Editing a nanobody against the Bacteroides toxin RelE

The site on RelE, an addiction module toxin from an unclassified Bacteroides, posed a mixed chemical problem: aromatic side chains lay among charged ones and exposed backbone. A binder had to cover greasy surface while offering partners to the polar groups it took away from water.

The target sequence was: MIRRIIFHKHHFLEFYQNLDSEVQEKIEYVFYIIRNSEIIPSKFFKSLEGAEGLYEIRIQFSNNIFRIFCFFDEDHIVILLHGLQKKSQKLLKKEIIKAAYLRQEYYREKGIKKS

The starting nanobody was: QVQLQESGGGLVQAGGSLRLSCAASGGTFRLGAMAWFRQAPGKAREFAAGISIRNGDTDYEDSVKGRFTISRDNAKNTMYLQMNSLKPEDTAVYYCAAGLSDLGSSATDPNNWAYWGKGTQVTVSS

Predicted complex (target, then binder):
């Protein structure tokens, strides 16, 4: 294993639990790739333009696209923030803003534990 | 579908020992961590110990540190909880849990664990 995947709170798991089982299985396979592959195929993992340091994990199943927003805490720790099914560009921008807020929350809580 | 089966519970006198087992099956390559939670009568289900599957990092609730040891057998996909120096307050139903997340700061929240066993009773008599 060359990367760890850690959920920030329960947001992603709540999203995941409402998905069809085939989508869940695809997500779990992509997690396996992220944990173990030296190079993550870009079809599964892309940086977000205009949102420095944020990434999305992309899952395509049939005609549906699912996105999981994440970032790196240190080079090998992937922190998952939340997920969504494909939406309009307007709604996608709102969800990216939510991801940035969740990242700030993560670091605020980490700073408290250090003190 | 990941499935979890606990075993090893029972009745033991204070000061005694038990070893719990949790066998995992059904796509276990996708798991990041496993844990033991416990629920005493009339209490909420509480984290006792957790282990990251791939790197072996562990975490323990303070009341069990030094007495409980979590481990796993990679070949058998089985997690163990060695419980020594048992006390009456350790009496609880012990649940095996497994999750997609690796062990992290949210591990103590039961809502972060996707898969659960049925539980095994541990009773410590004085």
């Amino acid at each position: 294993m060359i990367r760890r995947i850690i959920f920030h709170k329960h947001h992603f798991l709540e999203f995941y639990q409402n998905l069809d089982s085939e989508v869940q299985e695809k997500i779990e396979y992509v997690f396996y790739i992220i944990r173990n592959s030296e190079i993550i195929p870009s079809k599964f993992f892309k940086s977000l333009e205009g949102a420095e340091g944020l990434y999305e994990i992309r899952i395509q199943f049939s005609n549906n696209i699912f996105r999981i927003f994440c970032f790196f805490d240190e080079d090998h720790i992937v922190i998952l923030l939340h997920g969504l099914q494909k939406k309009s560009q307007k709604l996608l921008k709102k969800e990216i803003i939510k991801a940035a807020y969740l990242r700030q929350e993560y670091y605020r809580e980490k700073g408290i534990k250090k003190s | 579908q990941v499935q979890l089966q606990e075993s090893g519970g029972g009745l033991v006198q204070a000061g005694g020992s038990l070893r719990l087992s949790c066998a995992a099956s059904g796509g276990t390559f996708r798991l990041g961590a496993m844990a033991w939670f416990r629920q005493a009568p009339g209490k909420a289900r509480e984290f006792a110990a957790g282990i990251s599957i791939r790197n072996g990092d562990t975490d323990y609730e303070d009341s069990v540190k030094g007495r409980f040891t979590i481990s796993r057998d990679n070949a058998k996909n089985t997690m163990y909880l060695q419980m020594n120096s048992l006390k009456p307050e350790d009496t609880a139903v012990y649940y095996c849990a497994a999750g997609l997340s690796d062990l992290g700061s949210s591990a103590t929240d039961p809502n972060n664990w996707a898969y659960w066993g049925k539980g095994t009773q541990v009773t410590v008599s004085s």

Every structure and binding outcome here came from prediction rather than measurement. Residues were numbered sequentially along each chain, without an antibody scheme. Each mutant was built on and compared with the best design so far, called the reference, and all edits were in the binder.

1. The first mutant combined L31->R in CDR1 with L100->F in CDR3. L31 had no steady contact, while L100 lay against target F7, Y16, E28 and F31. Predicted affinity stood far below that of the reference. No reliable pose emerged, so contacts could not explain the loss, and neither edit could be singled out.

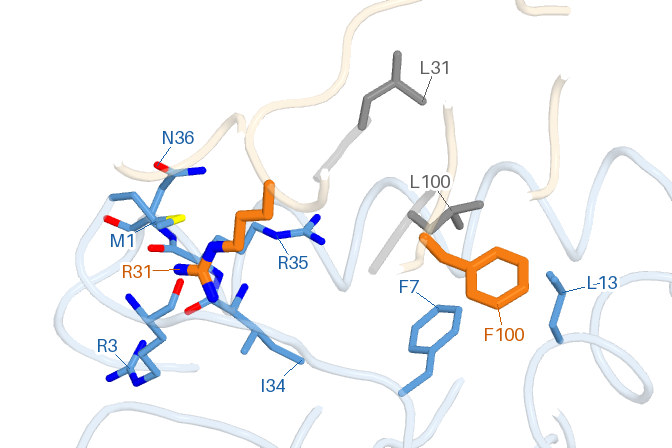
L100->F and L31->R are overlaid on the earlier pose near target F7 and R35, with old side chains gray, new ones orange and target residues blue. Dashes in these pictures mark polar contacts in a single prediction; only those that persist from model to model count as bonds in the text.

2. A114->I enlarged a CDR3 alanine that rested on target L13. The edit rendered the binder more potent in the prediction, and it was kept. Isoleucine reached both L13 and Y16, probably burying more hydrophobic surface. Elsewhere, binder N55 met target M1, and binder D57 formed a salt bridge with target R4.

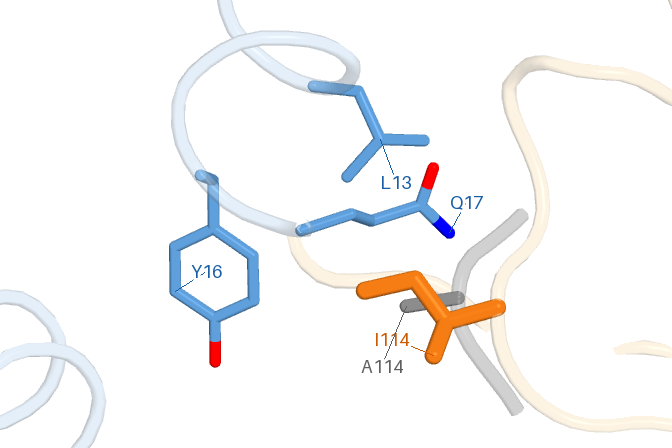
A114->I is shown with target L13, Y16 and Q17.

3. S105->P replaced a CDR3 serine that only grazed target K113. Once it was introduced, the nanobody became a tighter predicted binder and the new reference. Proline merely brushed target I6, Y106 and K113, and binder I114 lost its contact with Y16. Contacts thus explained little, though the proline ring may have stiffened the loop in a useful shape.

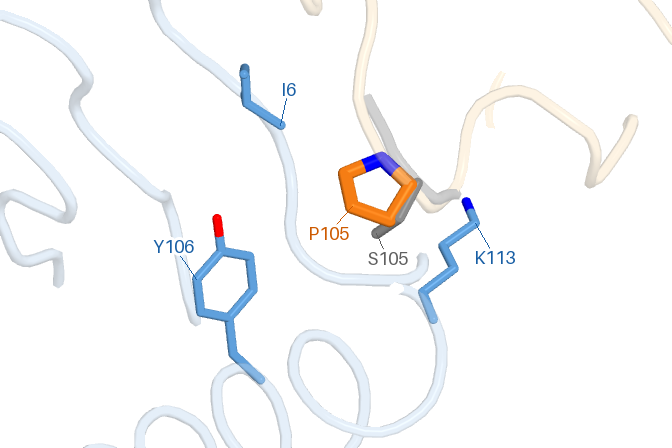
S105->P is shown with target I6, Y106 and K113.

4. P105->F exchanged that lightly touching proline, while N112->E altered a CDR3 residue lying against target K9 and H10. This mutant was expected to bind far more weakly than the reference. F105 packed against target Y106, K110 and K113, and E112 hydrogen-bonded to the H10 backbone, while binder N55 left M1. Lost loop rigidity or a partly buried charge may have outweighed the added contacts.

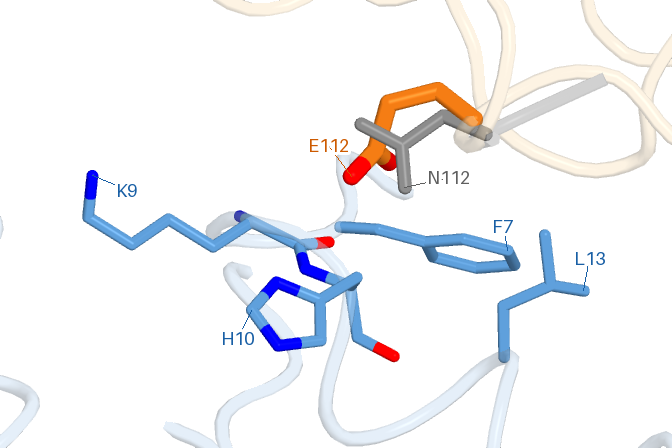
N112->E is shown with target K9 and H10.

5. D102->M replaced a CDR3 aspartate that packed against target R4 and I5, hydrogen-bonded to the I5 backbone and formed a salt bridge with R35. The edit was predicted to weaken binding greatly. The mutant could not be placed on the target with confidence, plausibly because methionine offered neither the charge nor the side-chain hydrogen bonding of a carboxylate.

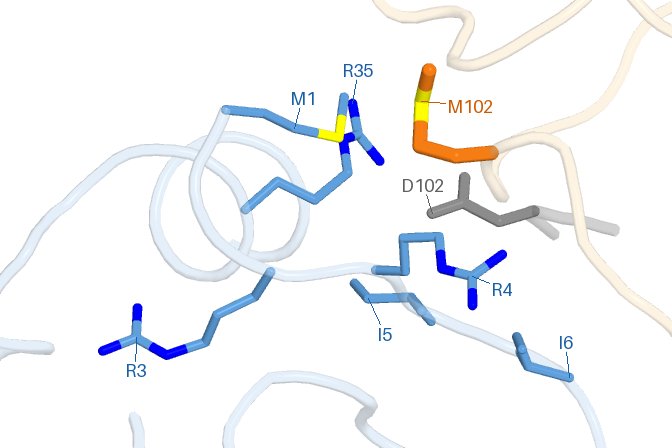
D102->M is shown with target R4, I5 and R35.

6. S101->E changed the neighboring serine, which touched target F7 and hydrogen-bonded to its backbone. Computed affinity fell far below that of the reference. Glutamate still touched F7 but lost the hydrogen bond, and the links from binder D57 to R4 and binder S106 to K9 also disappeared. The longer, charged side chain probably unsettled the loop.

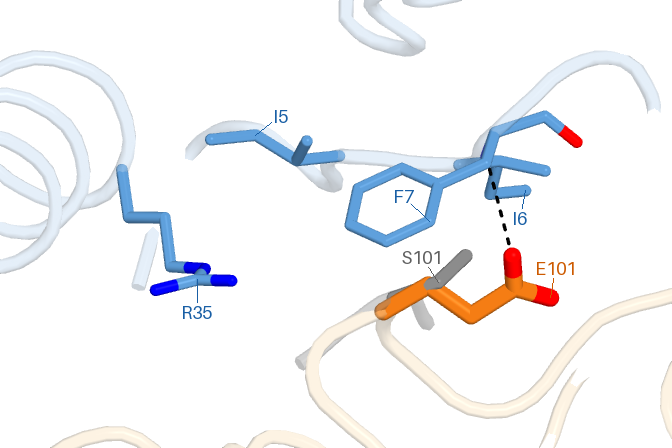
S101->E is shown with target I5, F7 and R35.

7. N112->P revisited the asparagine beside target K9 and H10. It rendered the modelled binder less potent. Proline kept both contacts and added F7, but binder S106 lost its hydrogen bond to the K9 backbone, suggesting that a constraint here disturbed another part of CDR3.

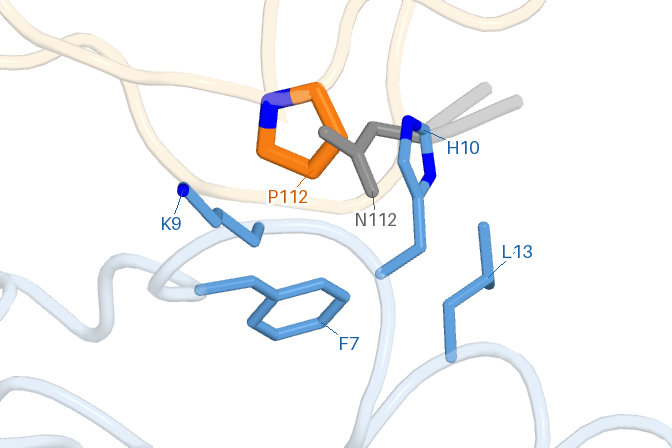
N112->P is shown with target F7, K9 and H10.

8. N55->G removed a CDR2 side chain that leaned on target M1. With it, the nanobody became neither a tighter nor a weaker predicted binder, and the reference stayed. Glycine made no steady contact, so the touch on M1 was apparently worth little.

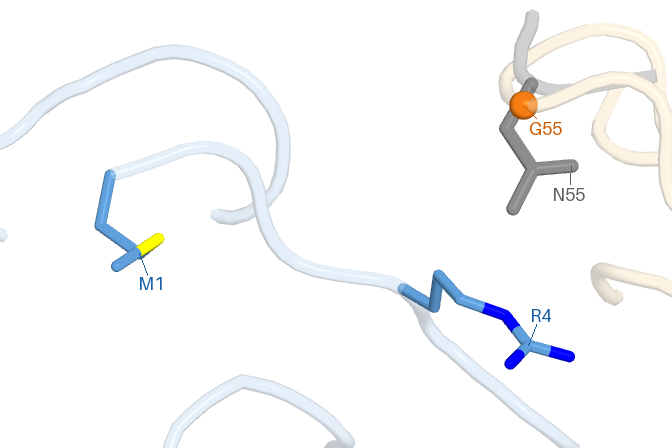
N55->G is shown with target M1 and R4.

9. L100->G and N112->S shortened residues lying against target F7 and Y16, and K9 and H10, respectively. The mutant was expected to bind much more weakly. G100 preserved a backbone hydrogen bond to target R35 but lost the aromatic contacts, and S112 only skimmed K9 and L13. Binder R30 also traded its salt bridge with target E28 for one with E25. Lost hydrophobic burial was a likely cost, although the two edits were not separated.

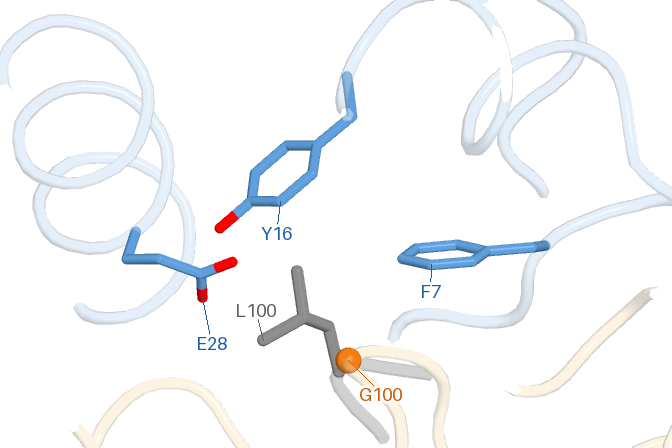
L100->G is shown with target F7, Y16 and E28.

10. S101->N and L103->N altered the serine bonded to target F7 and a CDR3 leucine that scarcely reached I6. Together they were predicted to weaken binding sharply. N101 touched F7 without the hydrogen bond, N103 grazed R4 and I6, and binder S106 let go of K9. This echoed the glutamate mutant at 101, though either edit could have contributed.

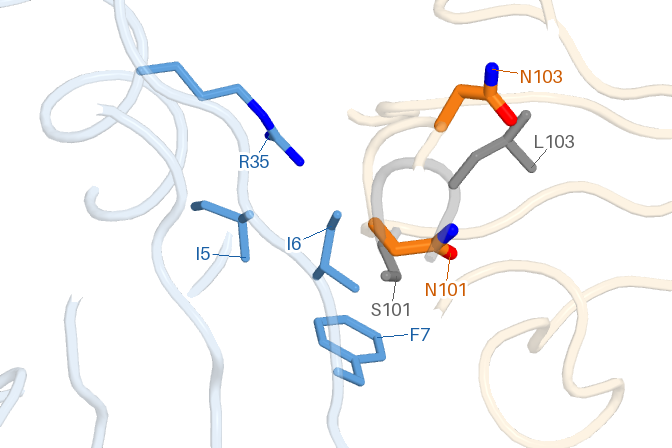
S101->N and L103->N are shown with target I6 and F7.

11. D109->E lengthened a CDR3 acid in glancing contact with target H10. Predicted affinity stood about level with that of the reference, and the edit was not kept. Glutamate found no steady partner, consistent with a position at the edge of the interface.

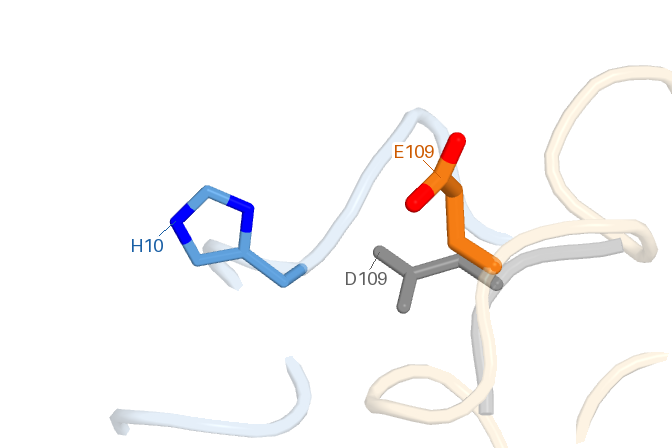
D109->E is shown with target H10.

12. S52->N and N55->G came together in CDR2, where S52 had no steady contact and N55 touched target M1. The pair rendered the binder more potent in the prediction, and both were carried forward. N52 packed against target R4, and G55 brushed it. R4 also gained a backbone hydrogen bond from binder R54 and a salt bridge with binder D102, which gave up one hydrogen bond to I5. Since N55->G alone had been neutral, S52->N probably drove the gain, perhaps helped by glycine's flexibility.

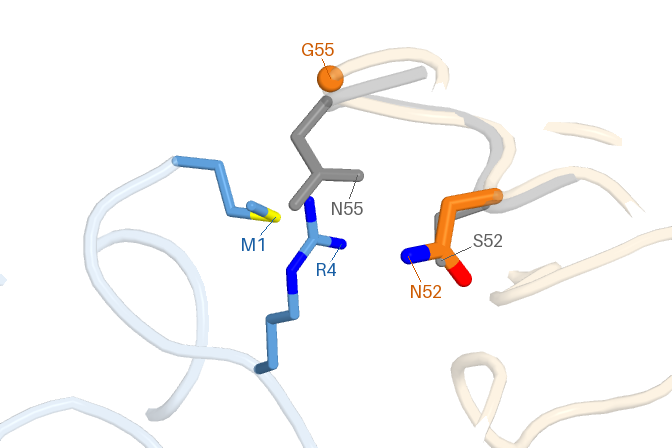
S52->N and N55->G are shown with target M1 and R4.

13. D109->Q removed the charge from the aspartate grazing target H10. Once it was introduced, modelled binding became neither appreciably tighter nor weaker, and the reference remained. Glutamine made no steady contact, suggesting that charge mattered little here.

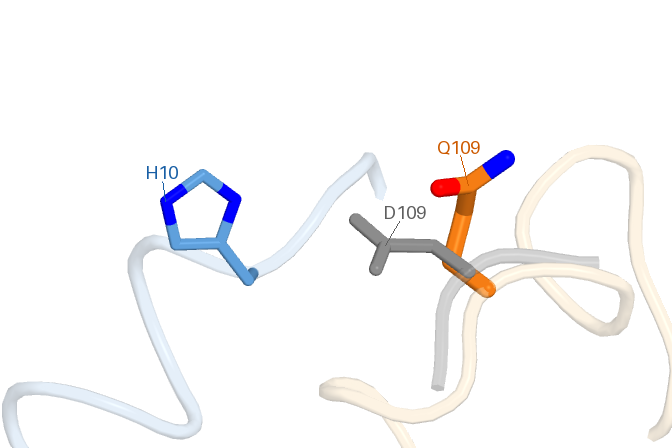
D109->Q is shown with target H10.

14. S101->T and L103->I put beta-branched residues in place of the serine bonded to target F7 and the leucine brushing I6. The mutant was expected to bind far more weakly than the reference. I103 still only brushed I6, while T101 touched I5 and F7 but lost the hydrogen bond despite retaining a hydroxyl. Binder N52 and R54 also lost their contacts with R4. Branching at either position may have shifted the loop.

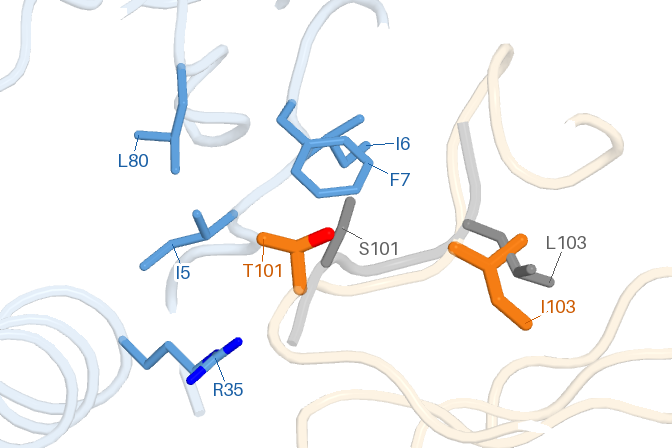
S101->T and L103->I are shown with target I5, I6 and F7.

15. L31->I changed a CDR1 residue without steady contacts, and S101->F replaced the serine bonded to target F7. The pair was predicted to weaken binding severely. I31 found no partner, F101 touched F7 without the hydrogen bond, and target R4 lost its links to binder N52 and R54 and its salt bridge with D102. Bulk at 101 seemed the likelier cause, though it was not isolated.

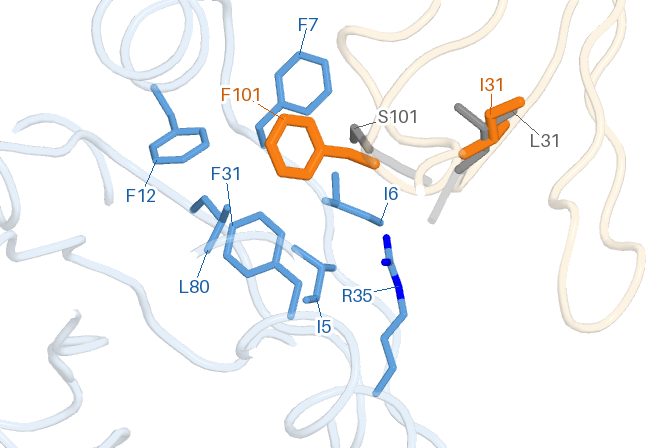
S101->F and L31->I are shown with target F7, F12 and F31.

The best design was mutant 12, which carried S52->N, N55->G, S105->P and A114->I. It had a confidently modelled interface and was predicted to bind far better than the start.

Its sequence was: QVQLQESGGGLVQAGGSLRLSCAASGGTFRLGAMAWFRQAPGKAREFAAGINIRGGDTDYEDSVKGRFTISRDNAKNTMYLQMNSLKPEDTAVYYCAAGLSDLGPSATDPNNWIYWGKGTQVTVSS

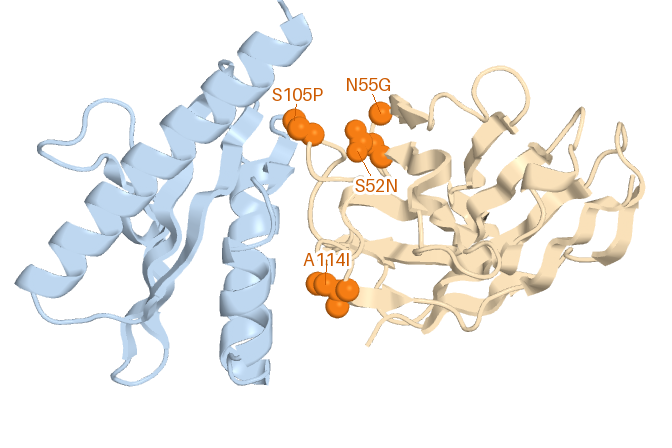
The final complex is shown with the target pale blue, the binder pale orange and side chains that differ from the start as orange spheres.

The predictions favored an interface centered on binder CDR3: leucine at 100 against target F7 and Y16, a small serine at 101 bonded to the F7 backbone, and aspartate at 102 pairing with R4 and R35. Around that core they preferred proline at 105, a larger aliphatic residue at 114 against target L13, and asparagine at 52, alongside glycine at 55, against R4. Binder R30 and D57 added salt bridges to target E28 and R4 but were never edited, while position 109 tolerated both substitutions tried. The predictions disfavored methionine at 102, proline at 112, and every mutant that replaced L100, S101 or N112, although most of those carried a second edit.